The target is a TIR domain-containing protein from Pseudomonadota.

Target sequence: MPDVFISHAKADLPLAEFLHRHMSQEGLSVYLASMSIQPGEQWMPAIMENLRASTWVLCLASRAASESKWVMQEMGVAIGANKKLVPIVWDQPPESLPGWMRQYQAVNLGGVSQQEAAAAIGRIAETIKSEKQKGLFILGLLVAGLALFGK

Starting minibinder sequence: GKPASPADLAEFRKAVEAHWATDVDDPKYMKKLANVKRALRKIVKRRGLSSFTEDFVLFLATVRTNGRPLPEKEAILEKALEILR

In silico complex, binder last:
């Protein structure tokens, strides 16, 4: 089950691979939606299964992604399933994102130094790891509670 | 690591410029991207740079808006070259 699903347009593949590598090095299971830019394919069940199984969705919200039917379909599913969505921008200000996407706190990689990029990626990874650990702890408490009081 | 070779830096610049000139929908797009990655890897190995630095430089060199290179692409490339030198 992926911790993170990355949605991106074809033009944005190098950044998607960058995020995939460095988030995976943080110990997260990461799925790339690169096949979402392929026309006419029967890949949708596999991609949708991984999207639905993921807790977090990173949307590489370039202007090209705004024009990708597949990226927009993935975002519709993510919102409908209440996934934790992080827009990532670099070629437009966060304020230029569609209204439905602006409700999420975006991460801006436009014009950043290498150190700023490392800090931003690290913050995303730490947030996801922290939320995953909280979920596992709460589940452990629920299981223990059921064992003590279960009838 | 060793200083970057001027020839390798020139090869990297040429690969990036060829990639800029190639439309995302062009069948050669992935080959041009692979050429950038290959030219970059040579410099990274010689300099002993981290994989993070390699990926960040690749991001700078290949970043696009609306499928096209950014208007400030030349300035961005010079920043990438400064990291590699």
């Amino acid at each position: 089950m992926p911790d993170v699903f990355i949605s991106h347009a074809k033009a944005d593949l190098p950044l998607a691979e960058f995020l995939h590598r460095h988030m995976s090095q943080e110990g997260l299971s990461v799925y790339l939606a690169s096949m979402s830019i392929q026309p006419g394919e029967q890949w949708m069940p596999a991609i949708m299964e991984n999207l639905r199984a993921s807790t977090w969705v990173l949307c590489l919200a370039s202007r090209a992604a705004s024009e990708s039917k597949w990226v927009m379909q993935e975002m519709g599913v993510a919102i409908g399933a209440n996934k934790k969505l992080v827009p990532i921008v670099w070629d437009q200000p966060p304020e230029s994102l569609p209204g439905w996407m602006r409700q999420y706190q975006a991460v801006n990689l436009g014009g950043v130094s290498q150190q700023e990029a490392a800090a931003a990626i690290g913050r995303i990874a730490e947030t996801i790891k922290s939320e995953k650990q909280k979920g596992l702890f709460i589940l452990g408490l629920l299981v223990a509670g059921l064992a003590l009081f279960g009838k | 690591g060793k200083p970057a070779s001027p020839a390798d830096l020139a090869e990297f610049r040429k690969a990036v410029e060829a990639h800029w000139a190639t439309d995302v929908d062009d069948p050669k797009y992935m080959k041009k991207l692979a050429n950038v990655k290959r030219a970059l890897r040579k410099i990274v190995k010689r300099r002993g740079l981290s994989s993070f630095t390699e990926d960040f430089v690749l991001f700078l060199a290949t970043v696009r808006t609306n499928g096209r290179p950014l208007p400030e692409k030349e300035a961005i490339l010079e920043k990438a070259l400064e990291i590699l030198r």

All structures and changes in binding described here are computed predictions, not experimental observations.

Round 1. What does G48K do in a loop of the binder?

Result: Predicted binding is essentially unchanged, and the starting design remains the parent sequence. Neither glycine nor lysine makes a lasting contact with the target here, so the added charge apparently has no partner.

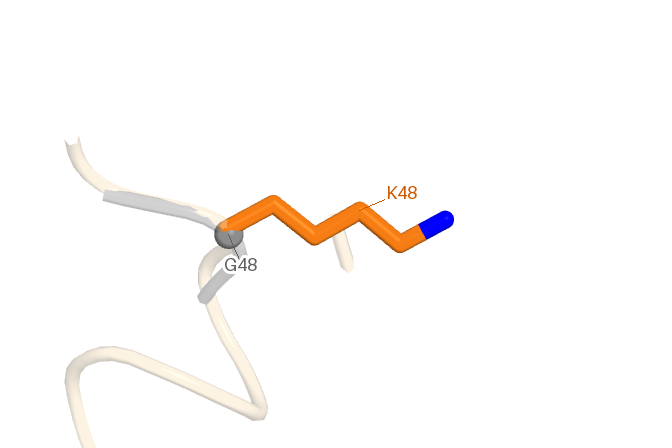
G48K, with no target residue near enough to draw; close-ups show old side chains in gray, new ones in orange and target residues in blue. Throughout, dashed lines are the polar contacts of just the one model drawn; the description keeps to bonds found in a majority of the models.

Round 2. How does V24T+S51A, in a loop and helix 3, compare with the parent sequence?

Result: Predicted affinity is lower, and both edits are dropped. T24 keeps valine's backbone hydrogen bond to target K10 and its contact with A11, but no longer nestles against K10. S51 grazes target R21, H22 and Q25, whereas alanine grazes only H22. Either loss could be responsible.

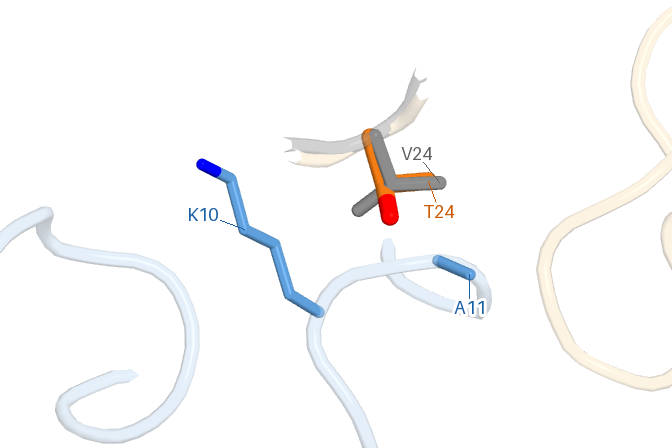
V24T beside target K10 and A11.

Round 3. What follows from Y29F in helix 2?

Result: The edit is predicted to boost binding and joins the parent sequence. Both rings lie against target K10, so the contacts do not explain the gain. Possibly tyrosine's hydroxyl is costly to shield from water beside the lysine's hydrocarbon stem.

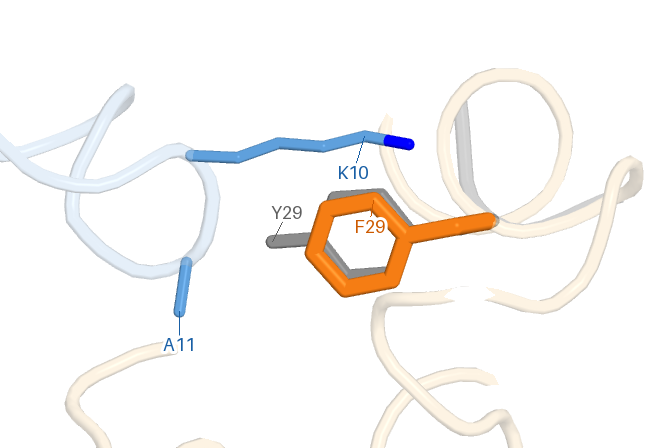
Y29F near target K10 and A11.

Round 4. Does V63I in helix 3 make a difference?

Result: Predicted binding stays about level, so valine is retained. Both side chains touch target W90, and the extra carbon seems to add little. Elsewhere, binder M30 gains contact with target K10, while binder D55 stops pressing against target H22.

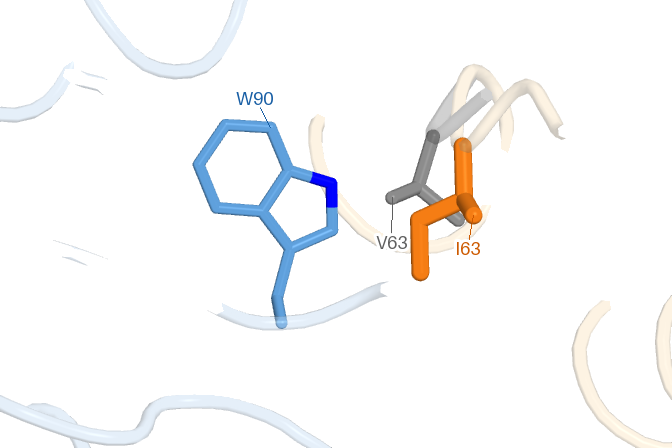
V63I next to target W90.

Round 5. What about V63G at the same position?

Result: Predicted binding is sharply reduced, and the edit is rejected. Glycine loses the contact with target W90. Binder T62 also leaves target P14, and binder R64 loses both its contact with target A11 and its backbone hydrogen bond to W90. With these neighbors, valine appears to hold the end of the helix against the target.

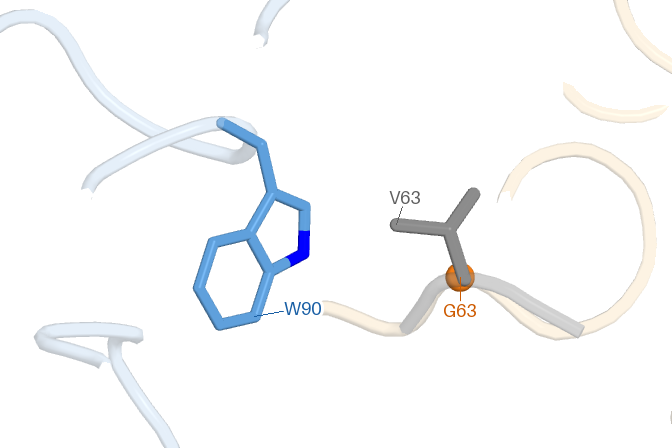
V63G next to target W90.

Round 6. How does the binder fare with D55L in helix 3?

Result: It scores far below the parent sequence, which keeps D55. Aspartate lies against target F18, forms a salt bridge with R21 and hydrogen-bonds to H22. Leucine is similar in shape but can make neither polar interaction, which may be why no reliable binding arrangement emerges.

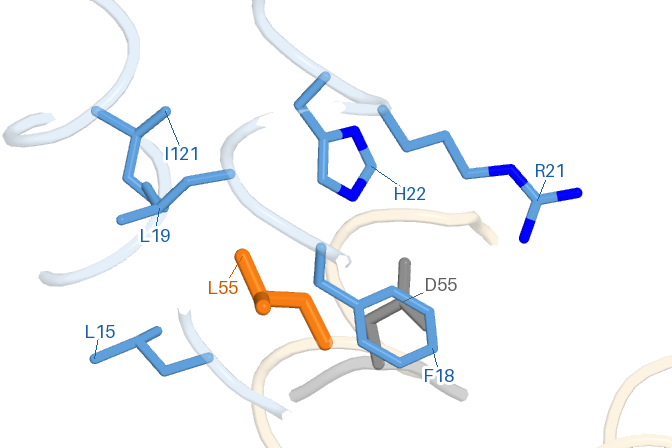
D55L among target residues including F18, R21 and H22.

Round 7. What is the effect of S51N+F56T, both in helix 3?

Result: The pair is predicted to diminish binding greatly and is discarded. The variant cannot be placed on the target with confidence. Binder S51 only brushes the surface, while F56 spans target F18 and the stretch V112, S113, Q114 and A117. Losing that ring is the likelier cause, though the edits are not separated.

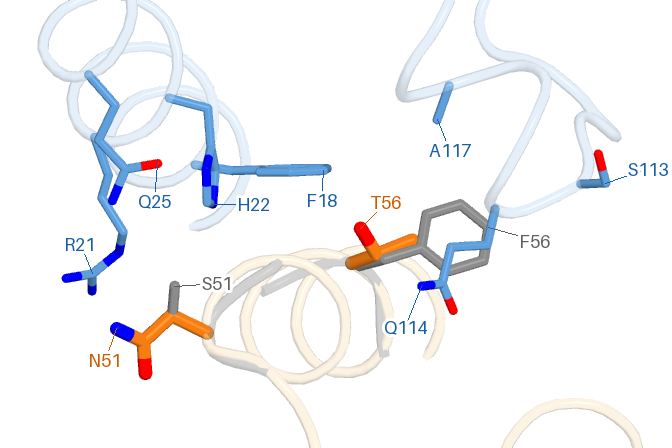
S51N+F56T laid onto the parent's pose, near target F18, R21, H22, Q114 and A117.

Round 8. What happens with K37A in helix 2?

Result: Predicted affinity is much lower, so lysine stays. Alanine cannot replace the salt bridge to target E17, and binder F59 also loses touch with target F18. The charge pair probably helps position the binder beyond its own immediate surroundings.

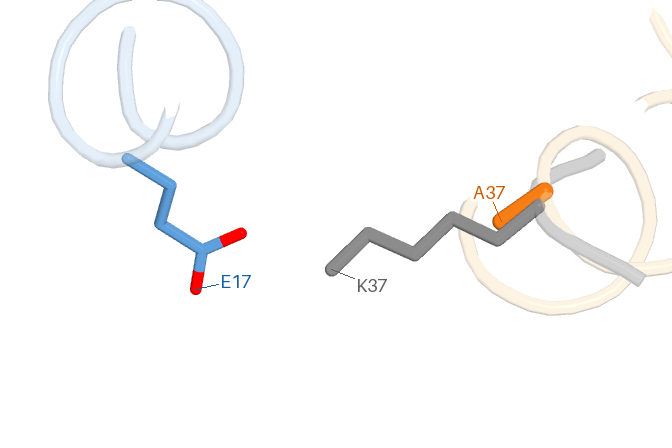
K37A opposite target E17.

Round 9. Where does F52L+F56W in helix 3 leave the design?

Result: Predicted binding is reduced, and neither edit is kept. L52 still touches target F18 and H22, but trades phenylalanine's contacts with Q114, A117, A118 and I121 for R21 and Q25. W56 preserves the partners of F56. Among other shifts, binder D55 loses its hydrogen bond to target H22. Withdrawal from the nonpolar patch around target I121 is a plausible cost.

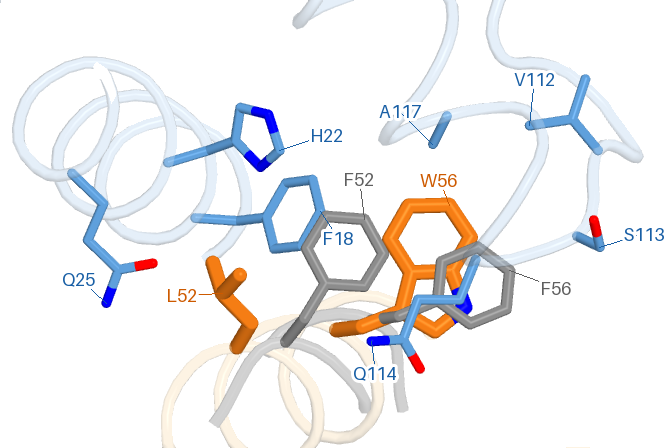
F52L+F56W with target F18, H22, Q25, Q114 and A117.

Round 10. How does M30G in helix 2 turn out?

Result: The variant scores well below the parent sequence and is set aside. Methionine's nonpolar contact with target L13 disappears, as do the contacts of binder F29, D55 and T62 against target K10, R21 and P14, respectively. Glycine may both leave a gap and loosen the helix.

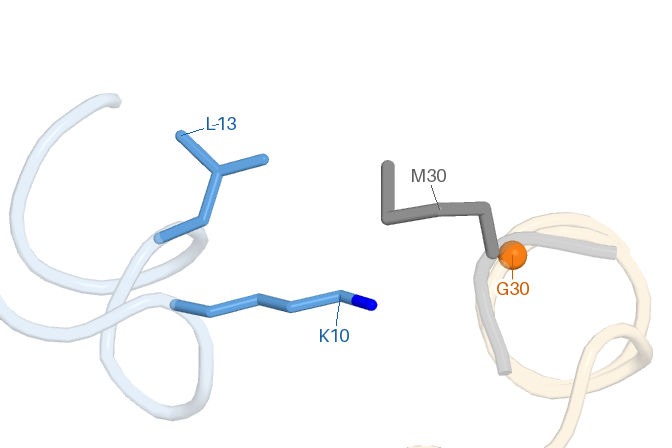
M30G near target K10 and L13.

Round 11. What comes of V24L+F52L, in a loop and helix 3?

Result: Predicted binding is severely reduced, and the parent sequence stands. The modelled placement becomes uncertain. Binder V24 ordinarily fits against target K10 and A11, and F52 against the patch around F18 and I121. With both changed, this round cannot apportion the loss.

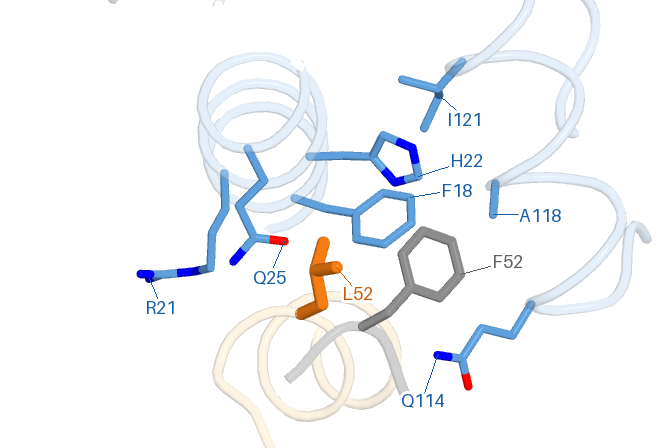
F52L, from the V24L+F52L variant, near target F18, H22 and I121.

Round 12. How does T53L in helix 3 affect the design?

Result: Predicted affinity is far lower, so threonine remains. T53 both touches and hydrogen-bonds to target Q114, while the leucine variant finds no dependable position. A small polar side chain seems to suit this glutamine better than a larger nonpolar one.

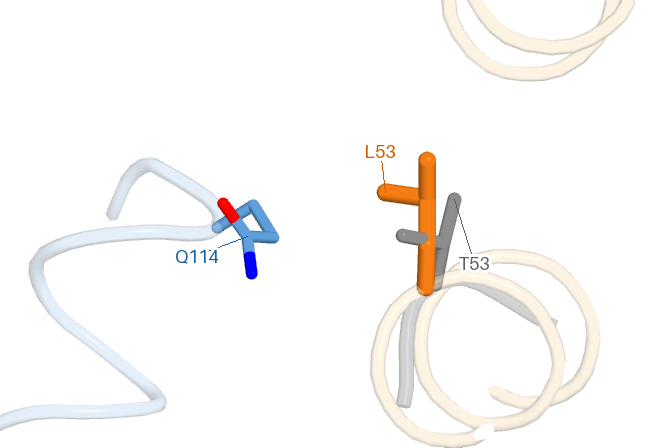
T53L beside target Q114.

Round 13. What does F52L do alone?

Result: It is predicted to diminish binding greatly and is not adopted. No convincing complex emerges, suggesting that leucine cannot replace the broad ring lying between target F18, H22, A117 and I121. This edit could suffice to explain round 11. The milder loss in round 9 suggests that binder W56 partly compensates.

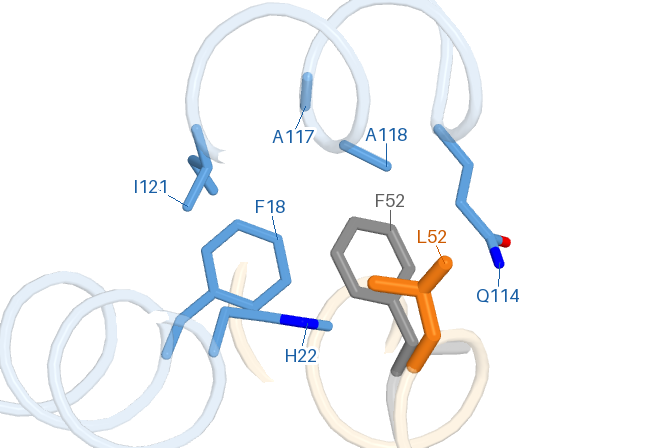
F52L among target F18, H22, Q114, A117, A118 and I121.

Round 14. What does V63G+R64Y do at the end of helix 3?

Result: Predicted binding is improved, and both edits enter the parent sequence. Binder R64 touches target A11 and makes a backbone hydrogen bond to W90. Y64 instead rests on target W90 and G110 and hydrogen-bonds to the backbone of G111. Binder G63 now makes a backbone hydrogen bond to target W90, and binder R68 also bonds to that residue's backbone. Contacts of binder D55, F56 and T62 against target H22, V112 and P14, respectively, fall away.

Since V63G alone fares so poorly in round 5, tyrosine makes the difference in this pair, perhaps by taking over the job of covering target W90. R64Y is not tested alone, so whether glycine helps is unknown.

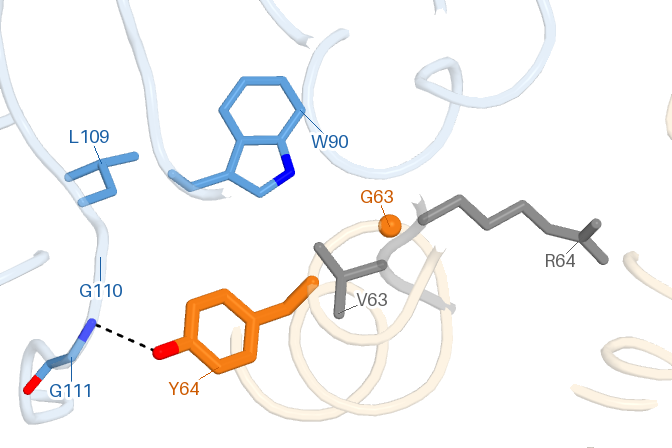
V63G+R64Y with target W90, L109, G110 and G111, the old binder laid onto the new pose.

Round 15. How does F59W in helix 3 compare?

Result: Predicted affinity is higher, and W59 is carried forward. Tryptophan retains phenylalanine's contacts with target L15, F18 and W90 and also reaches L109. The larger ring likely fills this hydrophobic hollow more fully, outweighing the loss of binder G63's hydrogen bond to target W90.

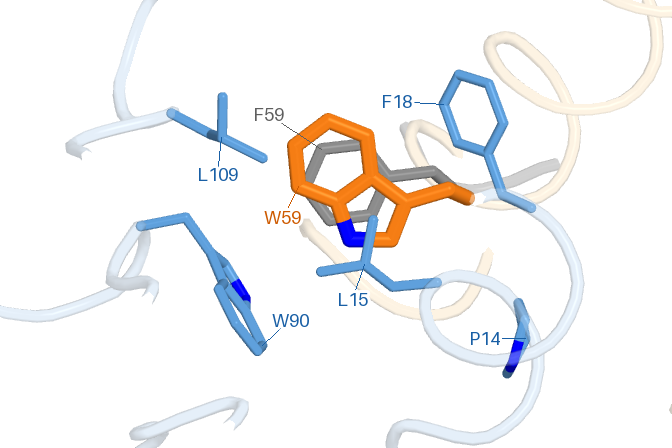
F59W among target P14, L15, F18, W90 and L109.

Round 16. What happens when helix 3 carries F52V+F56M?

Result: The variant scores far below the parent sequence and is abandoned. Its placement on the target is unreliable. Both phenylalanines ordinarily cover target F18, Q114 and A117, and these aliphatic replacements probably cannot supply the same broad surface. Their individual effects are unresolved.

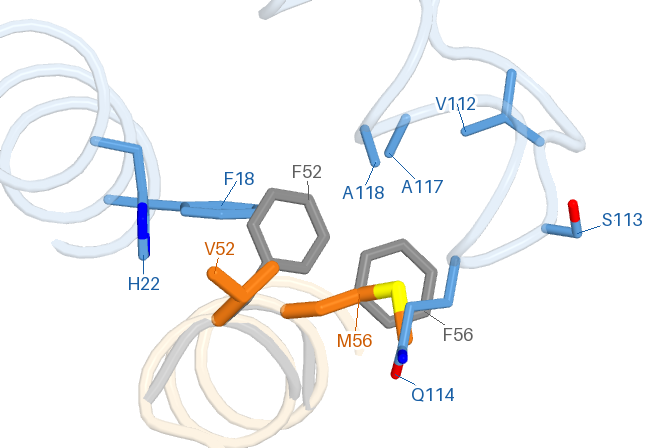
F52V+F56M laid onto the parent's pose, near target F18, H22, Q114 and A117.

Round 17. What is the outcome of F29W+D55T, in helices 2 and 3?

Result: Predicted binding is strongly reduced, so neither edit survives. The binder shifts position. W29 lacks the contact of F29 with target K10, and T55 merely skims target M72, giving up aspartate's bonds to R21 and H22. Binder M30, F52 and L58 lose contacts too. The missing charge would fit round 6, but the bulkier ring may also contribute.

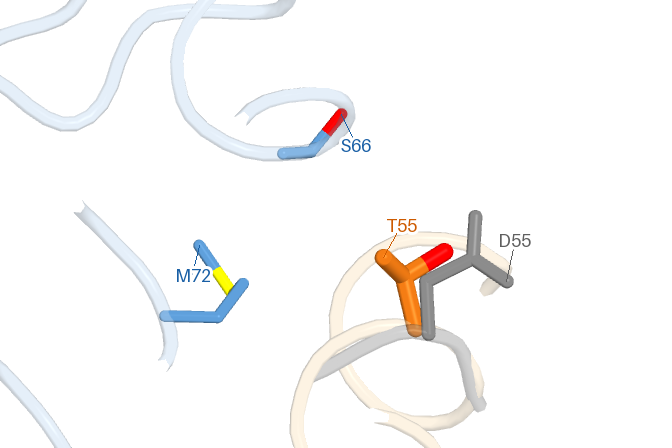
D55T near target S66 and M72, the old binder laid onto the new pose.

Round 18. Does G67R, in the loop after helix 3, change anything?

Result: Predicted affinity is about the same, and glycine is kept. Glycine only grazes target R63, whereas arginine leans against it, makes a backbone hydrogen bond to it and forms a salt bridge with target E67. The contacts alone do not explain why this brings no gain.

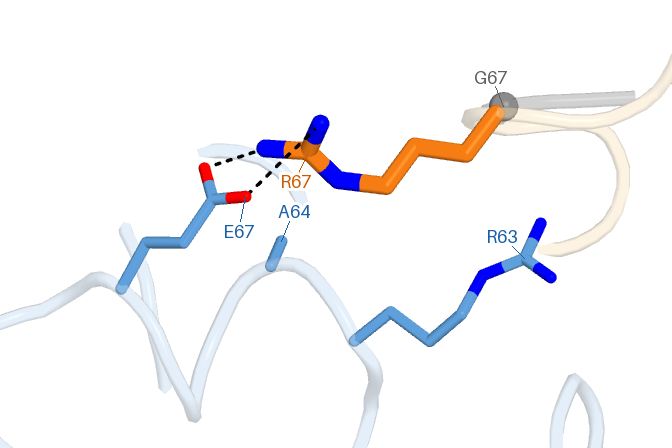
Binder G67R beside target R63, A64 and E67.

Round 19. How does F56S+I83L, in helices 3 and 4, perform?

Result: The pair is predicted to diminish binding substantially and is rejected. S56 still touches target F18 and hydrogen-bonds to Q114, but loses S113 and A117. L83 reaches target Q114, where isoleucine has no stable contact. Binder F52 meanwhile lets go of target Q114, A117 and I121. This suggests that the ring at 56 supports its neighbor, although I83L may share responsibility.

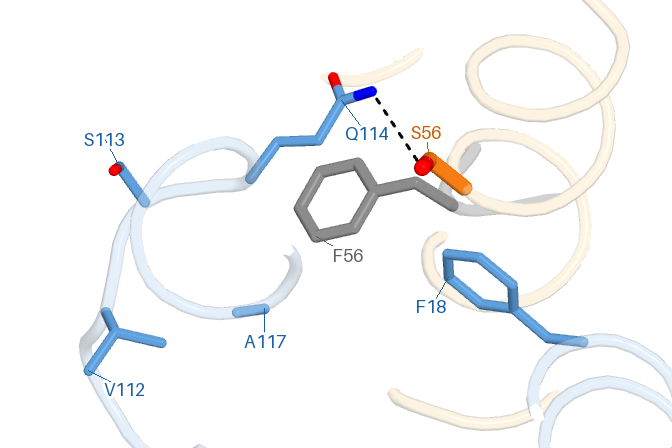
F56S near target F18, V112, S113, Q114 and A117.

The best design overall comes from round 15 and carries Y29F+F59W+V63G+R64Y. It scores far above the starting design in predicted binding, with a confidently modelled interface.

Final sequence: GKPASPADLAEFRKAVEAHWATDVDDPKFMKKLANVKRALRKIVKRRGLSSFTEDFVLWLATGYTNGRPLPEKEAILEKALEILR

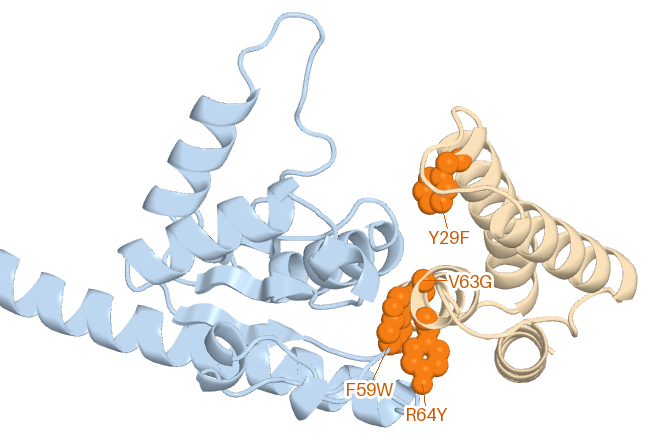
The final complex, with the target pale blue, the binder pale orange and side chains that differ from the start shown as orange spheres.

For this target, the predictions favor an aromatic face on binder helix 3. Phenylalanines at 52 and 56 cover target F18 and the surface around Q114 and A117, and tryptophan at 59 reaches L15, W90 and L109. Tyrosine at 64, tested together with glycine at 63, engages target W90, G110 and G111.

Around that core, the predictions favor matched polar partners: binder D55 for target R21 and H22, binder K37 for target E17, and binder T53 for target Q114. Nonpolar side chains suit the region of target K10, A11 and L13, with valine at binder position 24, phenylalanine rather than tyrosine at 29, and methionine at 30.

The predictions argue against shrinking the rings at binder positions 52 and 56, making the polar partners nonpolar, or placing glycine at 30, or at 63 without the neighboring tyrosine. Positive charges added at loop positions 48 and 67 bring no predicted benefit, even where a new salt bridge forms.